Tuning a minibinder against a DUF4440 protein from Anaeromyxobacter

Our target was a DUF4440 domain-containing protein from Anaeromyxobacter, possibly just one domain of the full protein. The site was a patch of strands and loops, rich in nonpolar side chains and prolines, with a few charged residues and a helix at its edge.

The target sequence: MESTQGFGMQEEKAEPALETAWKKFTEAFNRFDAKEVASCWAEDGTLITPSGEVGRGRAGVETAYRHDCETILSGTRSRFDISSVRRLGSELAFLDLDHELQNFRMPDGTTQTMKLHLVVLAKRSGNGWQWLDARPYAFLPKPPSIH

The starting minibinder, 94 residues long: SLSLAEIYSGLAEVAKRAAKKQRKKGNEEKAKEAEKHAKKFKKYAKKAEEGGEKDLPKPGDKFTDELSGLFSLVDPDSEDKEEAERLFWAYMFR

Modelled complex:
């Protein structure tokens, strides 16, 4: 008798505490408040920015995020949508998020919405969640023309 | 991926073509402005080749402003516009 194989892992909905933590992060992010943004990380957490800058610990995260505020994020507004949540036991969650970076200023005077991605390993902390590791990135620009 | 020297060399070439096109249209002042951009970007490309990247504009508002002047001199429906945009993106996310 052949046993039936189980299905693969299904995406889980974010629990209310995780959504609350993410909304707090998003609000701080859009205020460009680097200390408040960094407070969303665990003390030993990390950030690697799309430019490759590494922030270690809350102080390092604060510095790396502040640099982005002065460059890529200047004048923008962000929307983060959780696209998947994978629980890794009771204390960890692996998140995929779609990041819309709105009002990105182009040299021709127009603005664009950039479609970015964010991966987060979140750690439970008491009744809430903190970011242990965050990896935002952008897709490469269009390939150069081939002549 | 493109090096910073390649990015600025490409921008210099876009500016040179823009100068030729503006002069062909009789827009001498715009052609001279485009030539100023070409010379500047050539100098930036040379500096990048020599390891002087720290002295060049960083990604962000200053680089965007640097290109804004060039974009005003390029035909918006042209391959030169598309090339300048590719070079802009290459640096902004370099």
């Amino acid at each position: 008798m052949e046993s039936t194989q189980g299905f693969g892992m299904q995406e889980e909905k974010a629990e209310p505490a995780l959504e609350t933590a993410w909304k707090k992060f998003t609000e701080a992010f859009n205020r460009f408040d680097a200390k408040e943004v960094a407070s969303c990380w665990a003390e030993d957490g990390t950030l690697i920015t799309p430019s490759g800058e590494v922030g270690r610990g809350r102080a390092g995260v604060e510095t790396a995020y502040r640099h982005d505020c002065e460059t890529i994020l200047s004048g923008t507004r962000s929307r983060f949508d959780i696209s998947s949540v994978r629980r890794l036991g009771s204390e960890l969650a692996f998140l995929d998020l779609d990041h819309e970076l709105q009002n990105f200023r182009m040299p021709d005077g127009t603005t664009q919405t950039m479609k970015l991605h964010l991966v987060v390993l979140a750690k439970r902390s008491g009744n809430g969640w903190q970011w242990l590791d965050a990896r935002p990135y952008a897709f490469l620009p269009k390939p150069p023309s081939i002549h | 991926s493109l090096s910073l020297a390649e990015i600025y060399s490409g921008l210099a070439e876009v500016a040179k073509r823009a100068a030729k096109k503006q002069r062909k249209k009789g827009n001498e002042e715009k052609a001279k402005e485009a030539e100023k951009h070409a010379k500047k970007f050539k100098k930036y490309a040379k500096k990048a080749e020599e390891g002087g990247e720290k002295d060049l504009p960083k990604p962000g508002d200053k680089f965007t402003d640097e290109l804004s002047g060039l974009f005003s001199l390029v035909d918006p429906d042209s391959e030169d516009k598309e090339e300048a945009e590719r070079l802009f993106w290459a640096y902004m996310f370099r």

All the structures and changes in binding you will meet here came from computation, and none was measured.

At the outset, the binder faced the target mainly with its third and fourth helices. Helix 3 lay along the target's R105, P107 and D108, while helix 4 covered the target's I72, F104, M106 and M114. In each round we compared a variant with the parent sequence, meaning the best design up to that point. Every substitution was in the binder.

Round one tried D61A+F71L, and the pair was predicted to diminish binding sharply. The binder's loop residue D61 had made a hydrogen bond to the target's S74 and a salt bridge to its R105, while F71, on helix 3, had rested against the target's P107 and D108. Alanine can make neither polar bond, and leucine lacks a flat ring to lay against proline. The variant could not be placed reliably on the target, and we could not tell which loss mattered more.

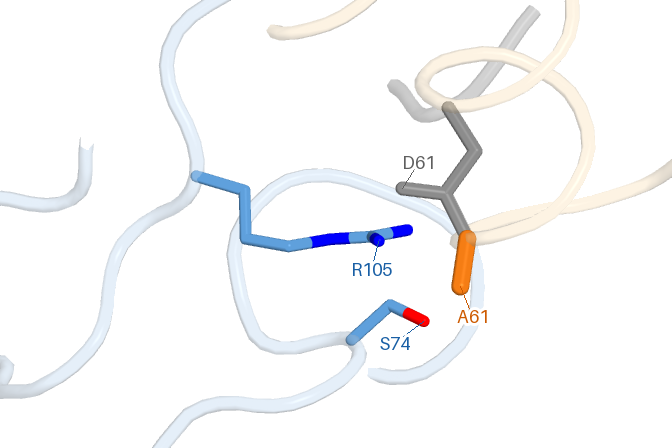
D61A is shown near the target's S74 and R105, with the old side chain gray, the new one orange and target residues blue. Dashes in these pictures mark polar contacts in a single prediction; the discussion ignores those that don't recur across predictions.

In round two, with R94L, the modelled interface deteriorated. The arginine at the end of the binder had only grazed the target's S51, and leucine found no lasting partner. Perhaps this exposed position suited a polar side chain, but so faint a contact explained little.

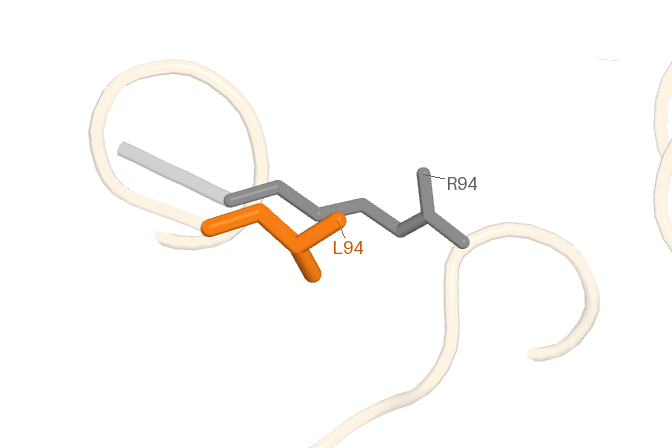
R94L is shown close up, with no target residue near enough to be drawn.

Round three brought D80E, which left predicted binding essentially unchanged. Neither acid at this helix 4 position touched the target consistently, so an extra methylene with the same charge presumably had little to disturb. We kept the starting design as the parent sequence.

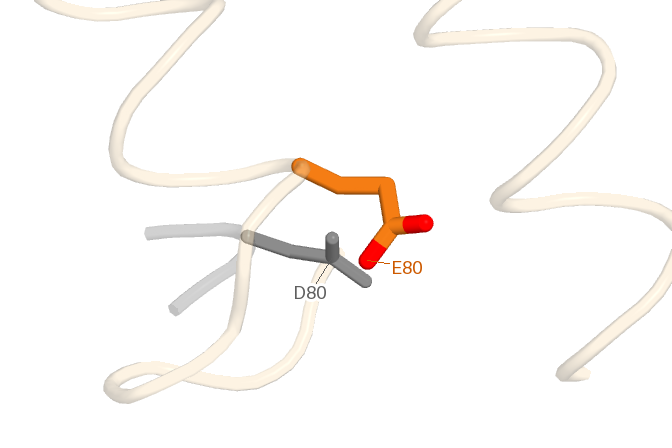
D80E is shown close up, with no target residue within drawing range.

D65Y+K81Y, in round four, was strongly disfavored by the calculation. The binder's D65, on helix 3, had paired with the target's R105, and its K81, on helix 4, with the target's D108. Tyrosine replaced each charge with a bulky neutral ring, and no dependable binding arrangement emerged. Lost charge pairing was a plausible cause, though neither substitution was tested alone.

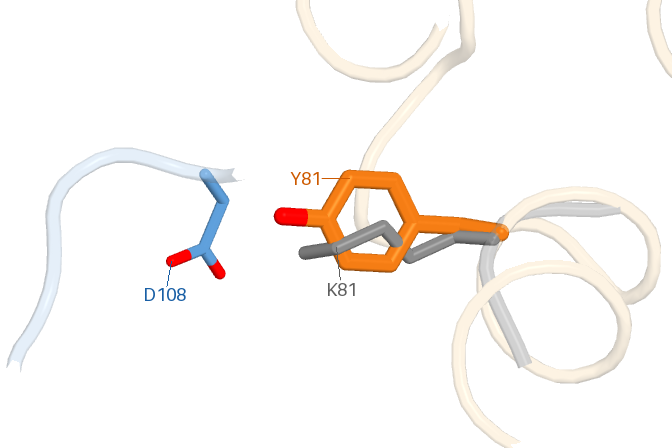
K81Y is shown beside the target's D108, with the variant laid onto the earlier design's pose.

For round five the substitutions were W89V+A90I, and the modelled interface improved. On helix 4, tryptophan 89 had covered the target's F104, M106 and M114; the smaller valine kept M114 and picked up P141. Alanine 90 had had no regular partner, whereas isoleucine reached the target's L140. The binder's E83 and R86 also gained contacts along the target's proline-rich stretch from P141 to P144, although some contacts elsewhere, including the hydrogen bond from the binder's D61, disappeared. Moving nonpolar bulk one position along may have seated the helix better against that stretch. The credit belonged to the pair, and both went into the new parent sequence.

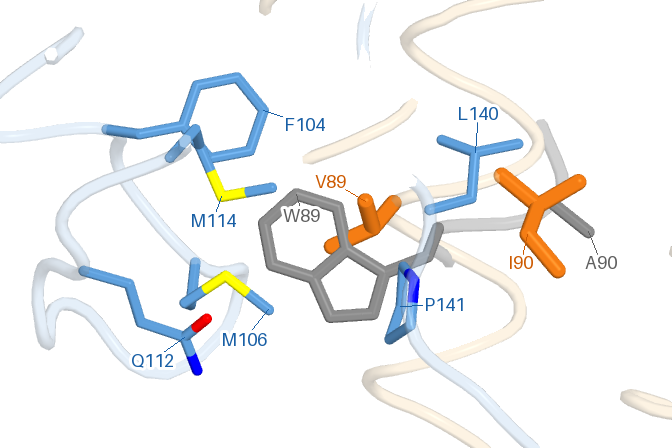
W89V+A90I is shown with the target's F104, M106, Q112, M114, L140 and P141.

Round six combined E82D+R94L and was predicted to diminish binding greatly. Glutamate 82, on helix 4, had lain against the target's P144, and the shorter aspartate lost that contact. Leucine 94 only brushed the target's P50 and S51, and the binder's D61 lost its salt bridge to the target's R105. R94L had already been disfavored on the earlier parent sequence, so we could not blame the shortened acid alone.

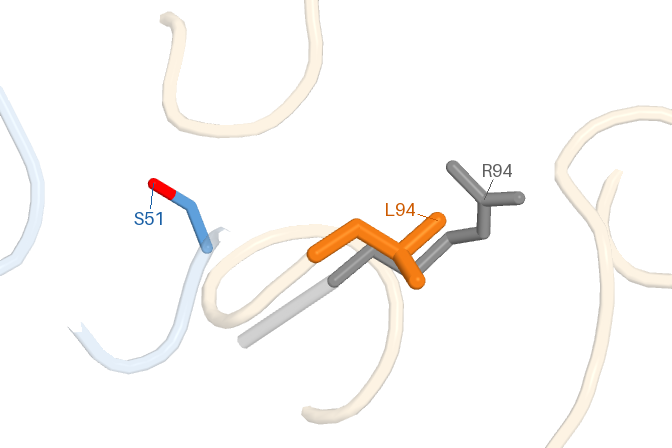
R94L is shown next to the target's S51.

The calculation favored R86S in round seven. This helix 4 arginine had stretched along the target's P141, K142 and P143, whereas serine sat against P141 and P144. The binder's L2 and I90 now met the target's P143, and its L87 met P144, while M92 and F93 each gave up some packing. A small neutral side chain may have let the proline-rich stretch settle closer, while also removing a positive charge from beside the target's K142. R86S joined the parent sequence.

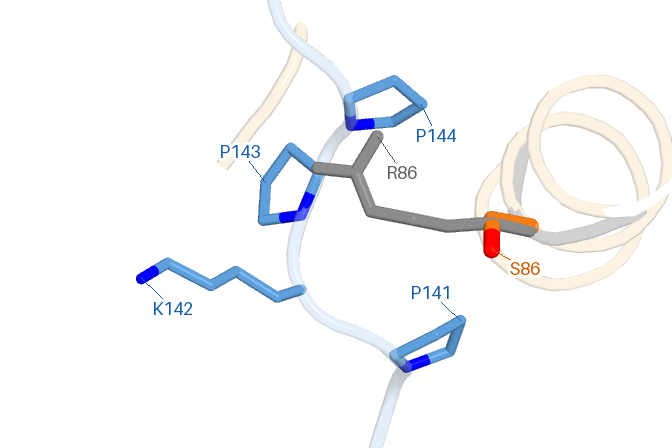
R86S is shown with the target's P141, K142, P143 and P144.

With E83N+E85D in round eight, the modelled interface deteriorated badly. Both glutamates were on the binder's helix 4, E83 against the target's P144 and E85 against its M106, close to the like charge of D108. Each replacement was shorter and less inclined to form a helix. Either property might have mattered, but the variant had no trustworthy placement from which to judge.

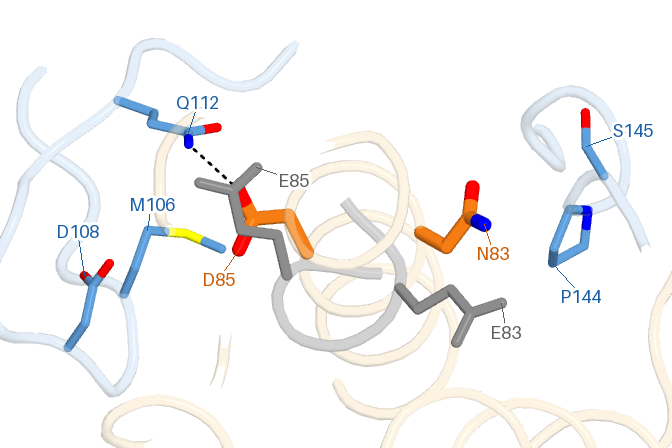
E83N+E85D is shown with the target's M106, D108, Q112, P144 and S145.

Round nine tested E6D+G60F, a pair the calculation disfavored. Position 6, on helix 1, skimmed the target's I146 both before and after. Glycine 60, in a binder loop, had lightly touched the target's E70 and T71, but phenylalanine made no persistent contact. Nearby, the binder's P59, D61 and T64 lost their respective contacts with the target's T71, R105 and P107. The loop may have needed glycine's flexibility, although the pairing left that uncertain.

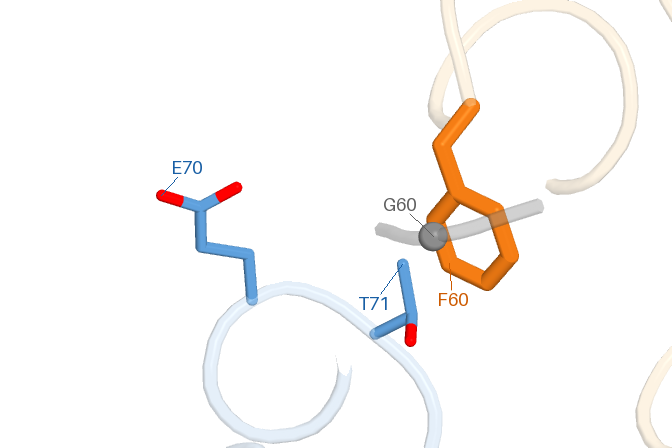
G60F is shown near the target's E70 and T71.

In round ten, L67N+F93L was predicted to diminish binding severely. Leucine 67, on helix 3, had leaned on the target's P107, and phenylalanine 93, on helix 4, had nestled among the target's I72, F104, A138 and L140. One substitution put a polar amide where a nonpolar contact had been, and the other shrank a side chain with a hydrophobic hollow to fill. Either could have explained why no convincing complex was found.

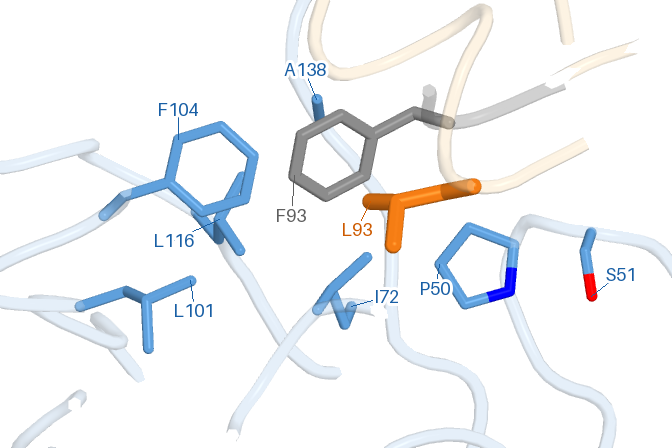
F93L is shown among the target's P50, S51, I72, L101, F104, L116 and A138.

Round eleven took E85D by itself, and the calculation disfavored it heavily. Aspartate still touched the target's M106 and was no longer close to its D108, yet the binder's P59 lost the target's T71 and its D61 lost the bridge to R105. The local contacts did not account for so large a drop. Aspartate's shorter reach or weaker helix preference may have shifted the fit.

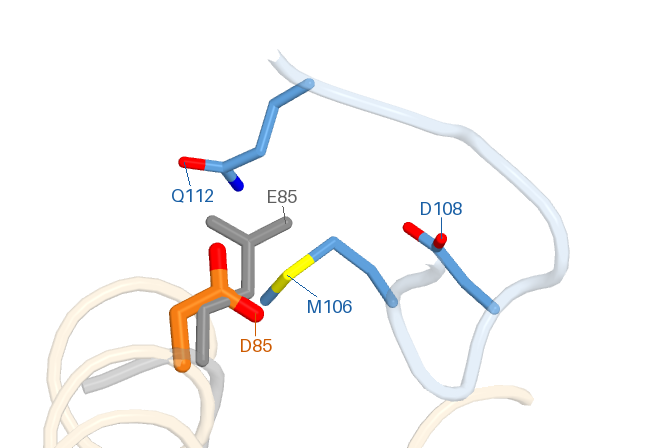
E85D is shown with the target's M106, D108 and Q112.

E83D followed in round twelve, and the modelled interface deteriorated drastically. The binder's glutamate had lain against the target's P144; with aspartate, the complex could not be modelled with confidence. Since the charge was preserved, length or helix stability seemed the likelier issue, which also fitted the asparagine tried here earlier. The same exchange had made no real difference at binder position 80, away from the target.

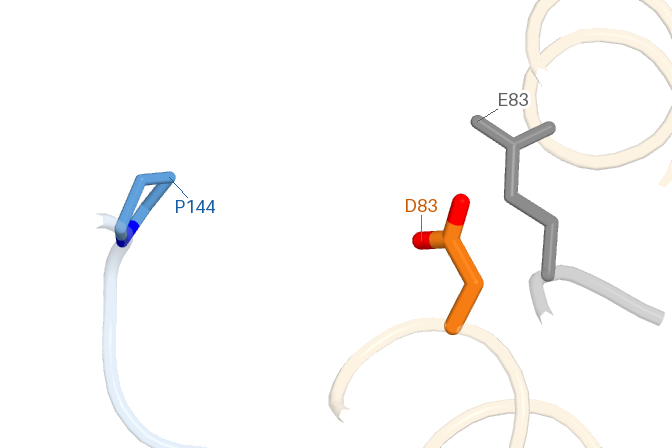
E83D is shown beside the target's P144.

Round thirteen introduced F71Q, for which a steep fall in binding was predicted. The binder's phenylalanine had covered the target's P107 and D108, but glutamine hardly reached P107. The binder's T64 lost that proline too, and new contacts from its S68 and F93 did not compensate. Aromatic rings stack well on proline, and losing that surface would fit both this result and the leucine variant in round one.

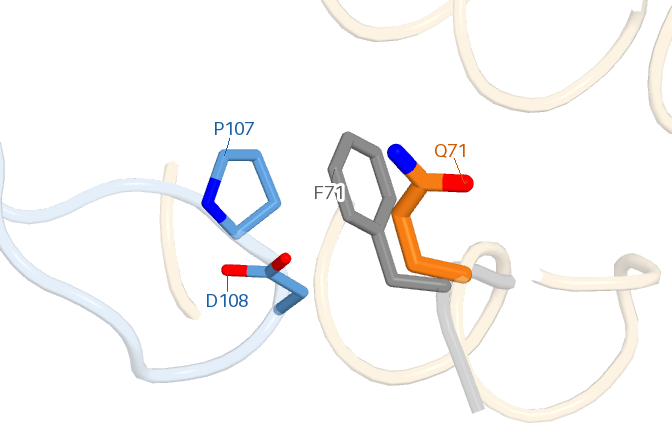
F71Q is shown with the target's P107 and D108.

In round fourteen, E85L was disfavored by the calculation. Leucine removed the like charge near the target's D108, but traded contact with M106 for contact with P107. The binder's V89 also lost M106, even as its F93 gained nonpolar neighbors. With both aspartate and leucine faring worse, glutamate's combination of length and a polar tip appeared to suit this spot, despite the nearby acid.

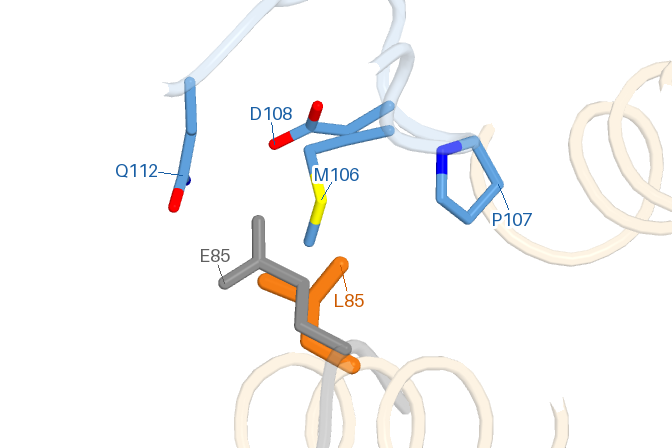
E85L is shown with the target's M106, P107, D108 and Q112.

Round fifteen tried T64W, which was predicted to boost binding. Threonine 64, on helix 3, had touched the target's R105 and P107; tryptophan kept both and added M106. In the preceding binder loop, L56 gained the target's T71 and K58 gained E70 and T71, while P59 let go of T71. The binder's D61 and D65 both lost their salt bridges to the target's R105. A broad indole ring can lie against arginine and proline alike, and that packing, with the new loop contacts, apparently outweighed the lost bridges. T64W was kept.

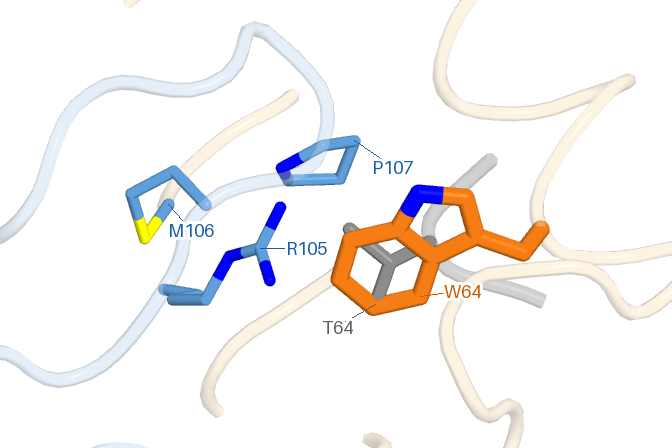
T64W is shown with the target's R105, M106 and P107.

The best design overall therefore carried T64W+R86S+W89V+A90I. It was predicted to bind far better than the start, with a confidently modelled interface.

Its sequence: SLSLAEIYSGLAEVAKRAAKKQRKKGNEEKAKEAEKHAKKFKKYAKKAEEGGEKDLPKPGDKFWDELSGLFSLVDPDSEDKEEAESLFVIYMFR

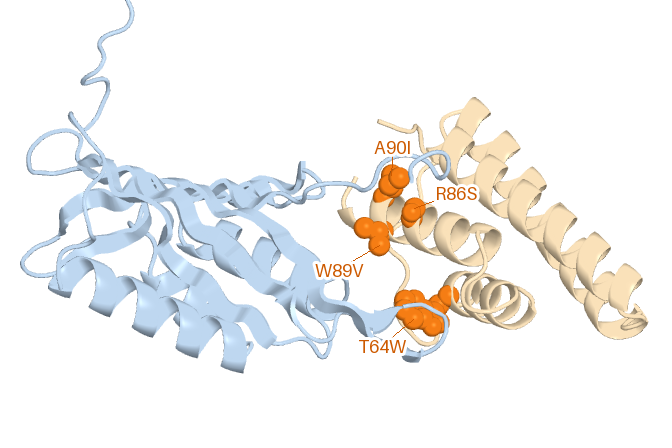
The whole final complex is shown with the target pale blue, the binder pale orange and the side chains that differ from the start as orange spheres.

So what did this target want? The predictions favored broad nonpolar cover over its R105 to D108 segment, with aromatic rings at binder positions 64 and 71, flanking L67. On helix 4, the binder's F88, M92 and F93 covered the hydrophobic patch around the target's F104, although their separate contributions were not isolated. Toward the target's M114, L140 and P141, the predictions favored a small residue at binder position 86, and valine with isoleucine at 89 and 90.

Around that core, the calculation preferred full-length glutamates at binder positions 83 and 85. Salt bridges from the binder's K58 and K81 to the target's E70 and D108 bordered the final model, while those to R105 proved dispensable once W64 was present. What the predictions argued against was shortening the glutamates that touched the target, giving up the ring at binder position 71, and putting leucine at 85 or 94.